# Reading the swaps in a nanobody against a DUF6265 protein

Target, a DUF6265 domain-containing protein from Flavobacterium aquatile: MFILFSILQSCKNKSQIEEANWFIGDWENASDEGSFREIWTKKNDSVYSGLSIVVIEQDTVFYENVSLEQKNDSVFYNVSVKGQNKDQAVSFYLTSSDNDKLVFENPNHDYPSKITYSKVSKDSIVAEIFGLKDGKKITESFPMSRKQ

Starting nanobody (VHH): QVQLVESGGGSVQAGGSLRLSCAASGRTSSLSAMAWFRQAPGKERENVAVIALINDNTYYAESVKGRFTISRDNAKNTVYLQMNSLKPEDTAVYYCAAILNPRPDILRAEKYDYWGQGTQVTVSS

Modelled complex:
Amino acid sequence: MFILFSILQSCKNKSQIEEANWFIGDWENASDEGSFREIWTKKNDSVYSGLSIVVIEQDTVFYENVSLEQKNDSVFYNVSVKGQNKDQAVSFYLTSSDNDKLVFENPNHDYPSKITYSKVSKDSIVAEIFGLKDGKKITESFPMSRKQ
Amino acid sequence: QVQLVESGGGSVQAGGSLRLSCAASGRTSSLSAMAWFRQAPGKERENVAVIALINDNTYYAESVKGRFTISRDNAKNTVYLQMNSLKPEDTAVYYCAAILNPRPDILRAEKYDYWGQGTQVTVSS
């Protein structure tokens, strides 16, 4: 008589989205004229929700919904675009990851075409965006600290 | 990839009103916000108003709050600046501008990717 032996590997499989666990938190880059915040929360095991906010003088002037979504072996960085539903989101797929850095790319976009997140410390990260503006290579860097 | 064309400038006496328009054409779907800037003779270009295109949130410089209103018409890709209770210090060239990435702040002129040619507003006392 054969005993069916099943090994549950659901939460024990190394999900690539878990490499973004250090995203979770409330992050800020402040300047003389305003501030930039990113607020990341875990929605479930396959989706992390992000909110990107530009604040001037305590007013939210711009905001953008972002998500990380694991689908099978792929992780997507989804940015909400102008429009009335999520089907208009721009997606960047994870092309490289390690403990301290995630790289997301969309070759169909000129700017940005690549987004990276780097962990500097538990309380310090850098987001960077890369691409072409009118044929010129541009990089923009957004260091952020965990907001207390 | 985006063209911005302003119109509606002119001369008016103090206390009067003008409405500026900015028509956007080209690949406008990637724009995050549009804004009005102005530059008076001998002064730095300064932000006047901003409208975020995803949700129509607005920002106004303190010097124009309560007098100016930024708005838009999605169907025509047009942004407006309604200027009421005009003062001589509002005299400037007004520029429409558009930005792809508003981070880390949305008020810096050097961060704006596309610019109109400018339209003169003159307010006489």

The site lies mostly on the target's strands. Target I56, V61, F62 and Y63 form a largely hydrophobic patch, with V81 in a nearby loop, while E33, E57, D59, E64, D110, D134 and E140 supply negative charge. The starting binder engages the site mainly through its CDR2 and CDR3 loops. Numbering is sequential along each chain and follows no antibody scheme.

All structures and outcomes here are a model's predictions, plausible but untested by experiment. Each mutant is made from and compared with the template, the best design so far, and its swaps are carried forward only if it becomes the new template.

## L31→V, N101→R and D105→T

Binder L31 in CDR1 has no steady partner. In CDR3, N101 touches target I129 and hydrogen-bonds to E140, while D105 sits near the like charge of target E33. How do valine, arginine and threonine fare in their places?

Result: A predicted loss. The model cannot place this mutant reliably, so there are no new contacts to explain the outcome.

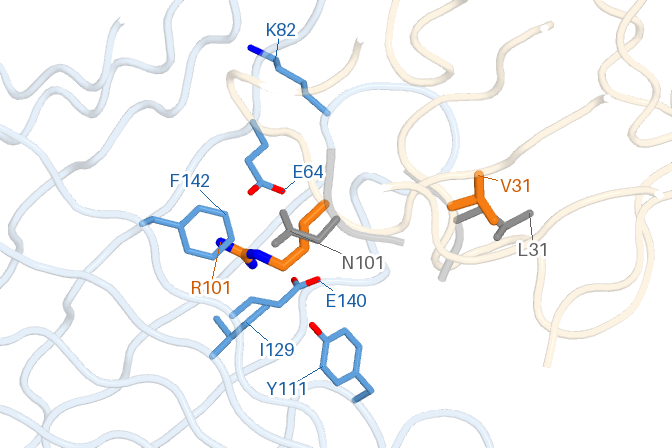
Binder N101→R and L31→V, with old side chains in gray, new ones in orange and target residues, including Y111, I129 and E140, in blue. In every panel, a dashed line is a polar contact in that particular model; only those that persist from model to model count as bonds in the text.

## R27→K, I54→R and N55→Q

Binder R27 in CDR1 grazes target D110. In CDR2, I54 rests against target F62, S80 and V81, and N55 against Y63. What follows from lysine, arginine and glutamine here?

Result: A large predicted gain, and this mutant becomes the template. K27 forms a salt bridge with target D110, and R54 forms one with target E64 while still touching V81. Q55 reaches target F62, Y63 and V81 and hydrogen-bonds to the Y63 backbone. Pairing with acidic residues and glutamine's longer reach probably help, though their shares cannot be separated.

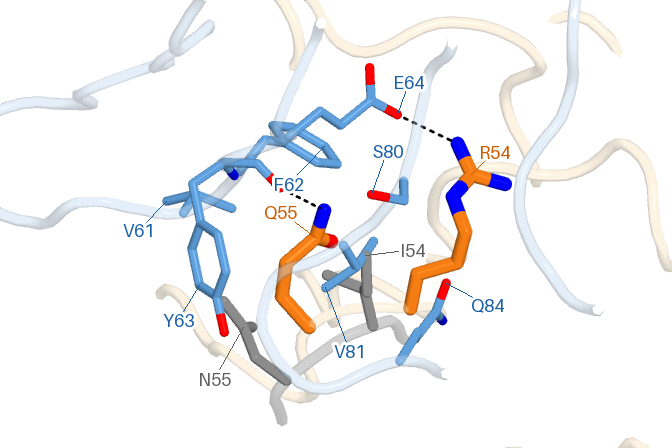
Binder I54→R and N55→Q beside target F62, Y63, E64 and V81.

## R54→G, N101→S and D105→W

Binder R54 pairs with target E64 and touches V81. Binder N101 hydrogen-bonds to target Y111 and E140, and D105 skims target E33. What do two smaller residues and one much larger one do?

Result: Together they are predicted to impair binding. G54 and S101 make only faint contact, W105 meets target N29, and the binder shifts, breaking its K27 bridge to target D110. Losing two salt bridges is a plausible cause.

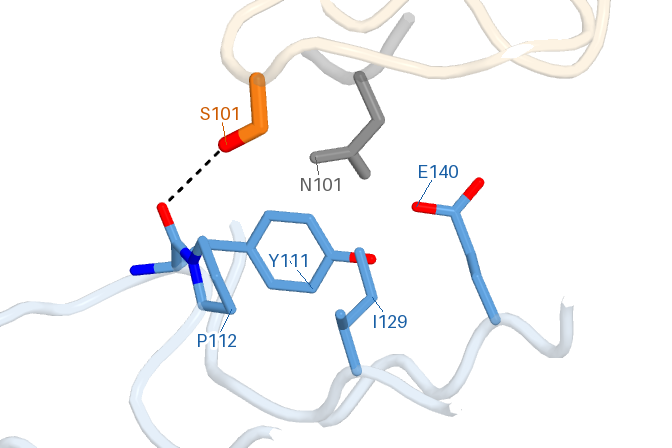
Binder N101→S with target Y111, I129 and E140.

## R54→H

Binder R54 in CDR2 bridges to target E64 and lies against V81. What happens with histidine as the only swap?

Result: A predicted loss. H54 touches target V81 and Q84 but makes no salt bridge. Shorter and mostly uncharged, histidine is probably a poorer match for the neighborhood of target E64.

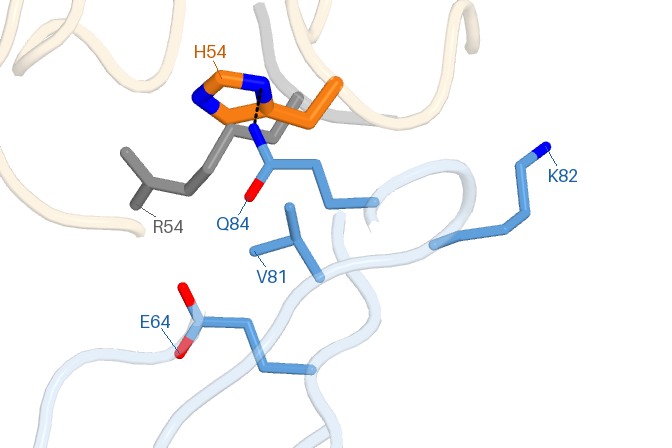
Binder R54→H near target E64, V81 and Q84.

## I106→L

Binder I106 in CDR3 nestles against target I56 and F62. How does its isomer leucine compare?

Result: The swap is predicted to impair binding. L106 keeps target I56 but loses F62. Since the two side chains match in size and are both hydrophobic, the position of the branch seems to matter.

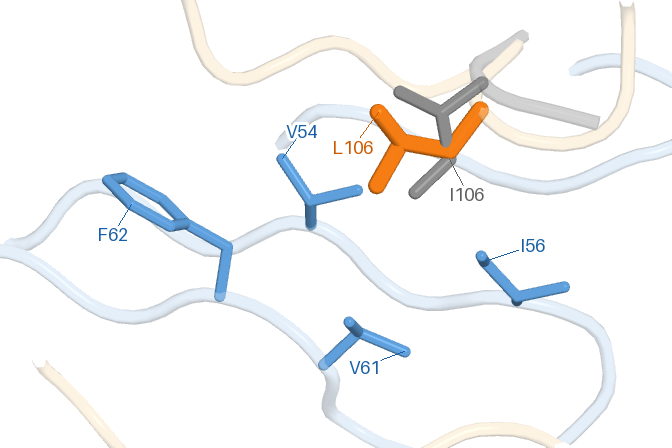
Binder I106→L among target V54, I56, V61 and F62.

## S32→F and D105→Y

Binder S32 in CDR1 just brushes target F62, as D105 in CDR3 does target E33. What is the effect of an aromatic ring at each position?

Result: The predicted loss is large. F32 meets target F62 and Y105 meets target S31, but the binder shifts, and its A33 and Q55 lose contact with F62. The added bulk may displace packing that suited the patch better.

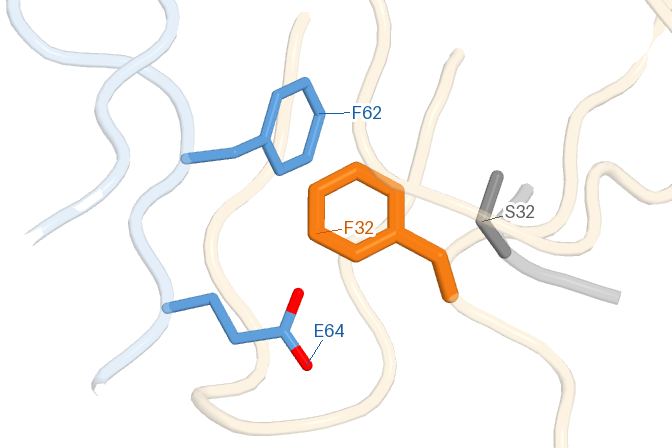
Binder S32→F beside target F62 and E64.

## R54→W and L100→N

Binder R54 engages target E64 and V81, while L100 in CDR3 lies against target Y111 and K133. How do tryptophan and asparagine fare?

Result: Predicted binding falls sharply. W54 retains only target V81, and N100 only target K133. Binder Q55 also loses target F62, and N101 its hydrogen bond to target Y111. Lost charge pairing and thinner packing may both contribute.

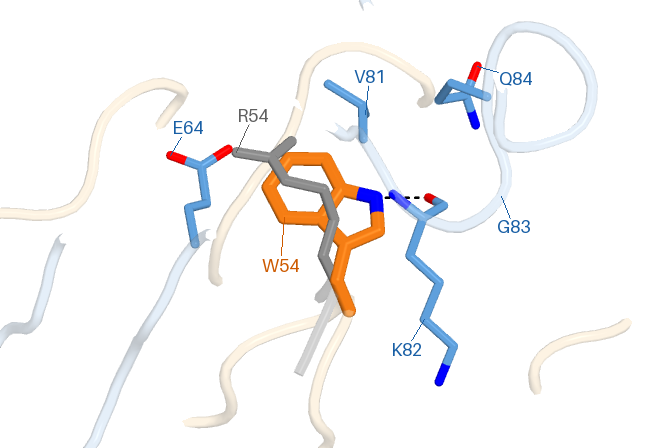
Binder R54→W with target E64, V81 and Q84.

## S32→V, N57→S and P104→D

Binder S32 grazes target F62, and N57 in CDR2 hydrogen-bonds to the backbone of target T60 and V61. P104 in CDR3 covers target G34, S35 and F36. What do these three swaps bring?

Result: A large predicted loss. V32 still hardly reaches target F62, S57 keeps only the backbone bond to target V61, and D104 touches only target S35. The missing hydrogen bond and an extra negative charge facing an acidic site are both reasonable suspects.

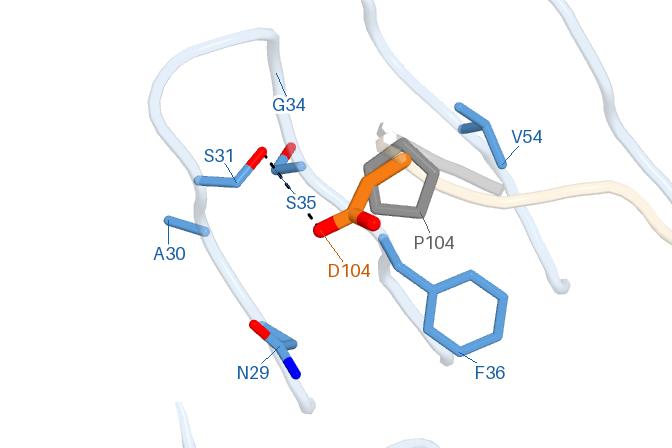
Binder P104→D by target G34, S35 and F36.

## A33→F, R103→P and Y114→N

Binder A33 in CDR1 touches target F62. In CDR3, R103 bridges to target E140, and Y114 hydrogen-bonds to target D134. What comes of phenylalanine, proline and asparagine?

Result: They are predicted to impair binding greatly. No dependable arrangement of the complex emerges, so contacts cannot identify the cause. Crowding at 33, a constrained backbone at 103 and lost polar partners are all possible.

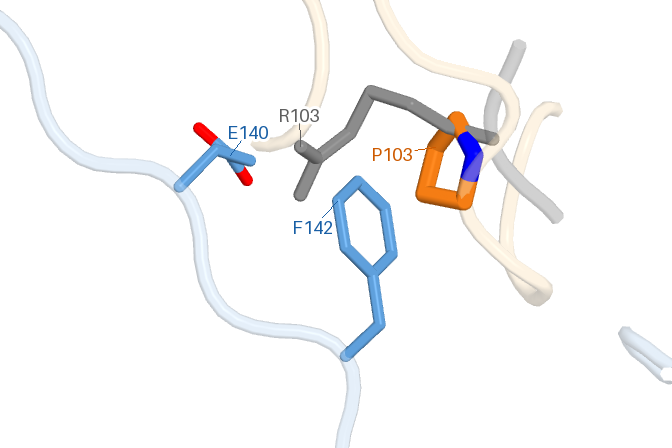
Binder R103→P with target E140 and F142.

## Y59→H

Binder Y59 in CDR2 leans on target I56 and E57 and hydrogen-bonds to E57. What does the smaller histidine ring do?

Result: It is predicted to improve binding, and the swap joins the template. H59 keeps both packing partners, and its hydrogen bond goes to target D59 instead. The compact polar ring probably fits this acidic edge better.

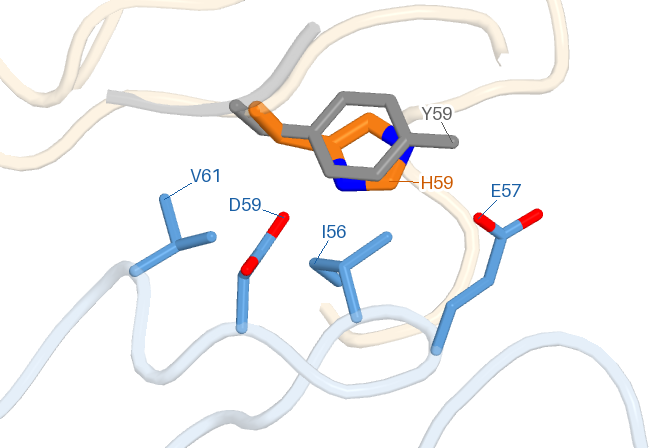
Binder Y59→H beside target I56, E57 and D59.

## P104→Q

Binder P104 sits over target G34, S35 and F36. How does a flexible, polar glutamine compare?

Result: Predicted binding is about the same, and the template keeps proline. Q104 touches target G34 and S35 and trades F36 for a hydrogen bond to N29. Other contacts come and go, and the changes apparently cancel.

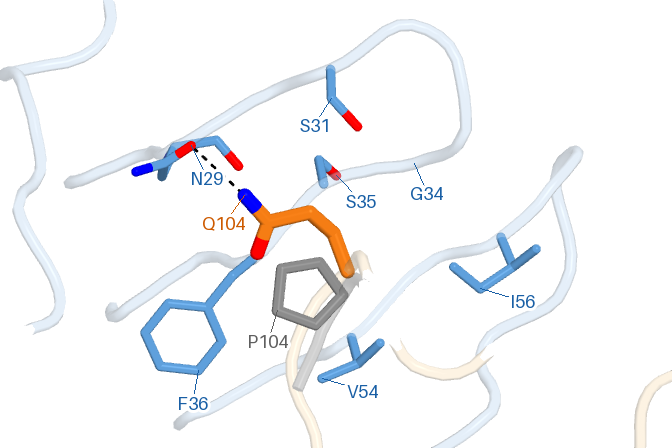
Binder P104→Q near target N29, G34, S35 and F36.

## A52→L, R54→K and I106→L

Binder A52 in CDR2 touches target V61 and F62, R54 engages target E64 and V81, and I106 contacts target I56 and F62. What happens when each is swapped within its chemical class?

Result: A large predicted loss. The model finds no trustworthy placement, leaving no contacts to interpret. I106→L is already unfavorable alone, and leucine at 52 may add crowding.

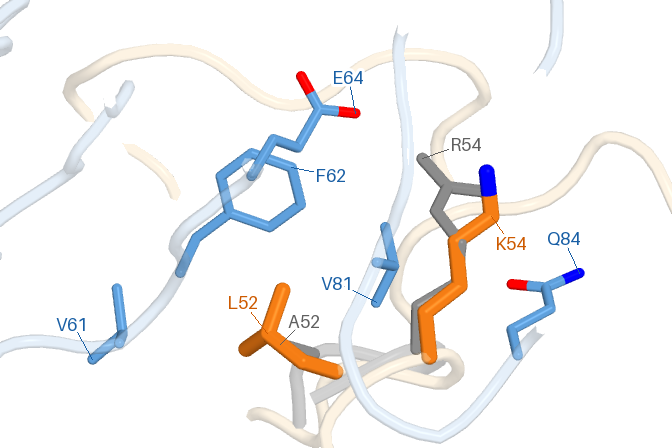
Binder R54→K and A52→L with target V61, F62, E64 and V81.

## R54→Y, H59→K and R108→H

Binder R54 bridges to target E64, H59 hydrogen-bonds to target D59, and R108 in CDR3 bridges to target E33. What follows from relocating positive charge this way?

Result: The mutant is predicted to bind far more weakly. K59 forms salt bridges with target E57 and D59. However, Y54 only lies against target V81, G83 and Q84, and H108 holds target E33 by a hydrogen bond without the charge pair. Giving up two arginines may outweigh the new bridges, though no swap is tested alone.

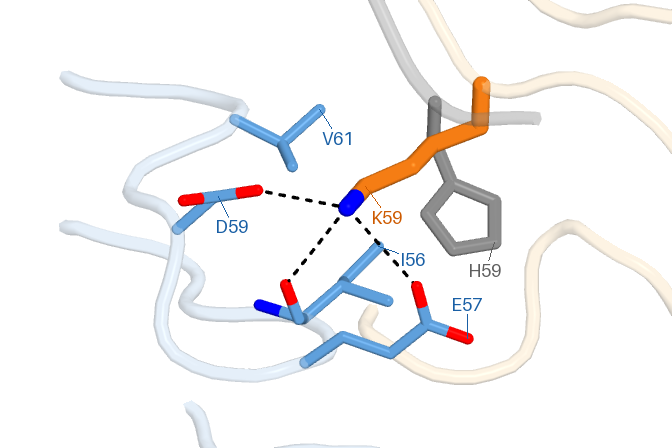
Binder H59→K beside target I56, E57 and D59.

## A52→V

The methyl group of binder A52 meets the hydrophobic pair of target V61 and F62. What does the larger valine do?

Result: This single swap brings a large predicted loss. V52 keeps both partners, but binder A33 loses target F62, N101 its hydrogen bond to target Y111, and R103 its bridge to target E140. Space at 52 seems tight enough that extra bulk disturbs the other loops.

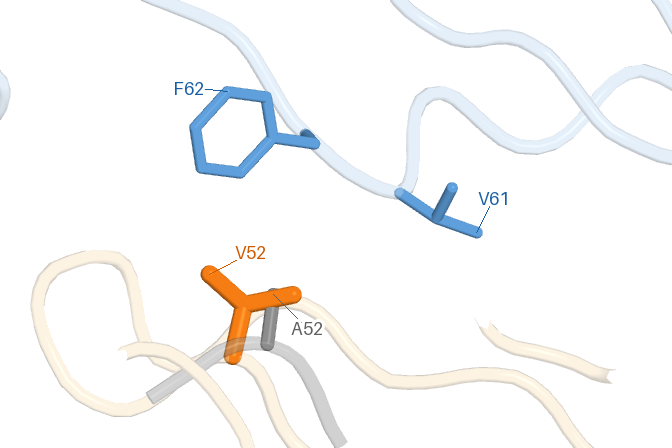
Binder A52→V against target V61 and F62.

## L100→Y

Binder L100 rests on target Y111 and K133. How does tyrosine fare there?

Result: The prediction is essentially unchanged, and leucine stays. Y100 touches the same two residues, while binder Q55 loses target V81. This spot appears to accept either a large aliphatic or an aromatic side chain.

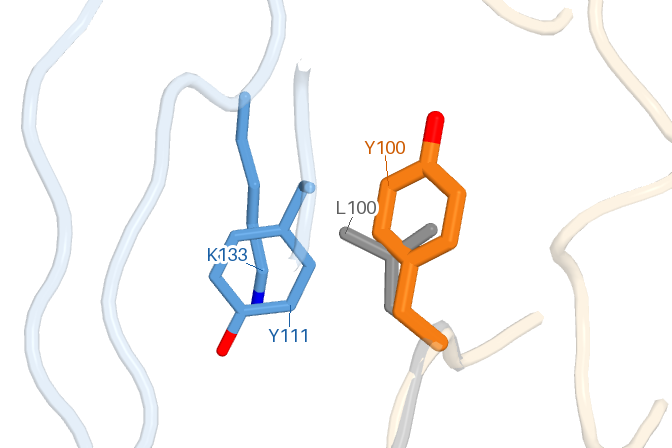
Binder L100→Y with target Y111 and K133.

## N101→S and P104→S

Binder N101 hydrogen-bonds to target Y111 and E140 and packs against Y111 and I129. Binder P104 covers target G34, S35 and F36. What do two serines do?

Result: Neither a gain nor a loss is predicted, so the template stands. S101 keeps both hydrogen bonds, and S104 still touches target G34 and S35. The packing they give up seems to count for little.

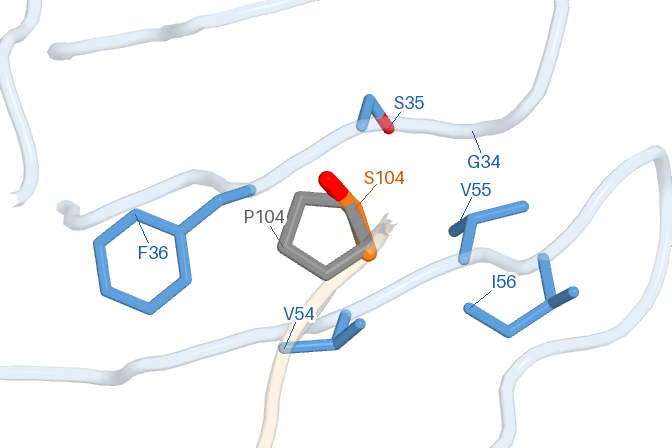
Binder P104→S by target G34, S35 and F36.

## N101→S and P102→A

Binder N101 bonds to target Y111 and E140, and its CDR3 neighbor P102 touches target F62. What happens when serine at 101 comes with alanine at 102?

Result: The pair is predicted to improve binding, and both swaps enter the template. S101 rests against target E140 without the old hydrogen bonds, and A102 keeps target F62. Binder S30 gains a hydrogen bond to the target Y111 backbone, and R103 gains contact with target F142. Removing proline may let the loop settle differently, but P102→A is never tested alone.

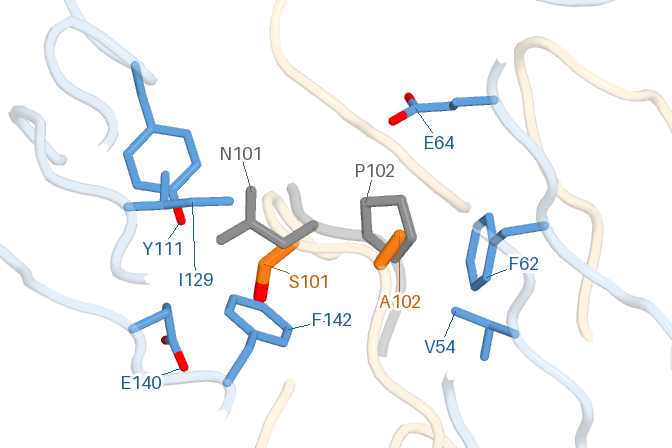
Binder N101→S and P102→A among target F62, Y111, E140 and F142.

## The resulting design

The best design overall carries R27→K, I54→R, N55→Q, Y59→H, N101→S and P102→A, a large predicted gain over the start.

Its sequence: QVQLVESGGGSVQAGGSLRLSCAASGKTSSLSAMAWFRQAPGKERENVAVIALRQDNTHYAESVKGRFTISRDNAKNTVYLQMNSLKPEDTAVYYCAAILSARPDILRAEKYDYWGQGTQVTVSS

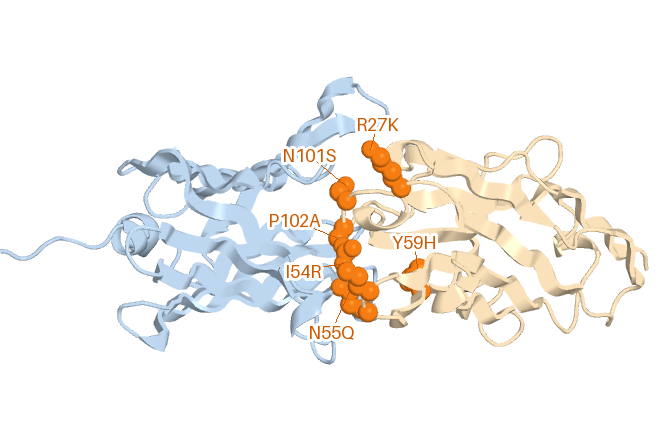
The whole final complex, with the target in pale blue, the binder in pale orange and side chains that differ from the start as orange spheres.

## What this target wants from a binder

The predictions favor a close fit on target I56, V61, F62 and Y63. That means a small alanine at binder 52 and isoleucine at 106, supported by A33, A102 and L107. Beside them, the amide-bearing binder residues Q55 and N57 hydrogen-bond to the target backbone.

Around this patch, the predictions favor basic and polar partners for acidic residues. Binder K27, R103 and R108 pair with target D110, E140 and E33, while binder H59 and Y114 hydrogen-bond to target D59 and D134. Binder D113 makes the reverse charge pair with target K133. Arginine is the favored residue at binder 54, although in the final model it touches target V81 and makes a backbone hydrogen bond to Q84 without the earlier E64 bridge, so that bridge may be only part of its value.

There is more latitude in parts of CDR3: leucine or tyrosine suits 100, glutamine or serine appears tolerable at 104, and serine at 101 is favored together with alanine at 102. The predictions argue against extra bulk at 52, leucine at 106 and replacing R54. They also disfavor paired aromatic rings at 32 and 105 and, less certainly because it comes with other swaps, an acid at 104.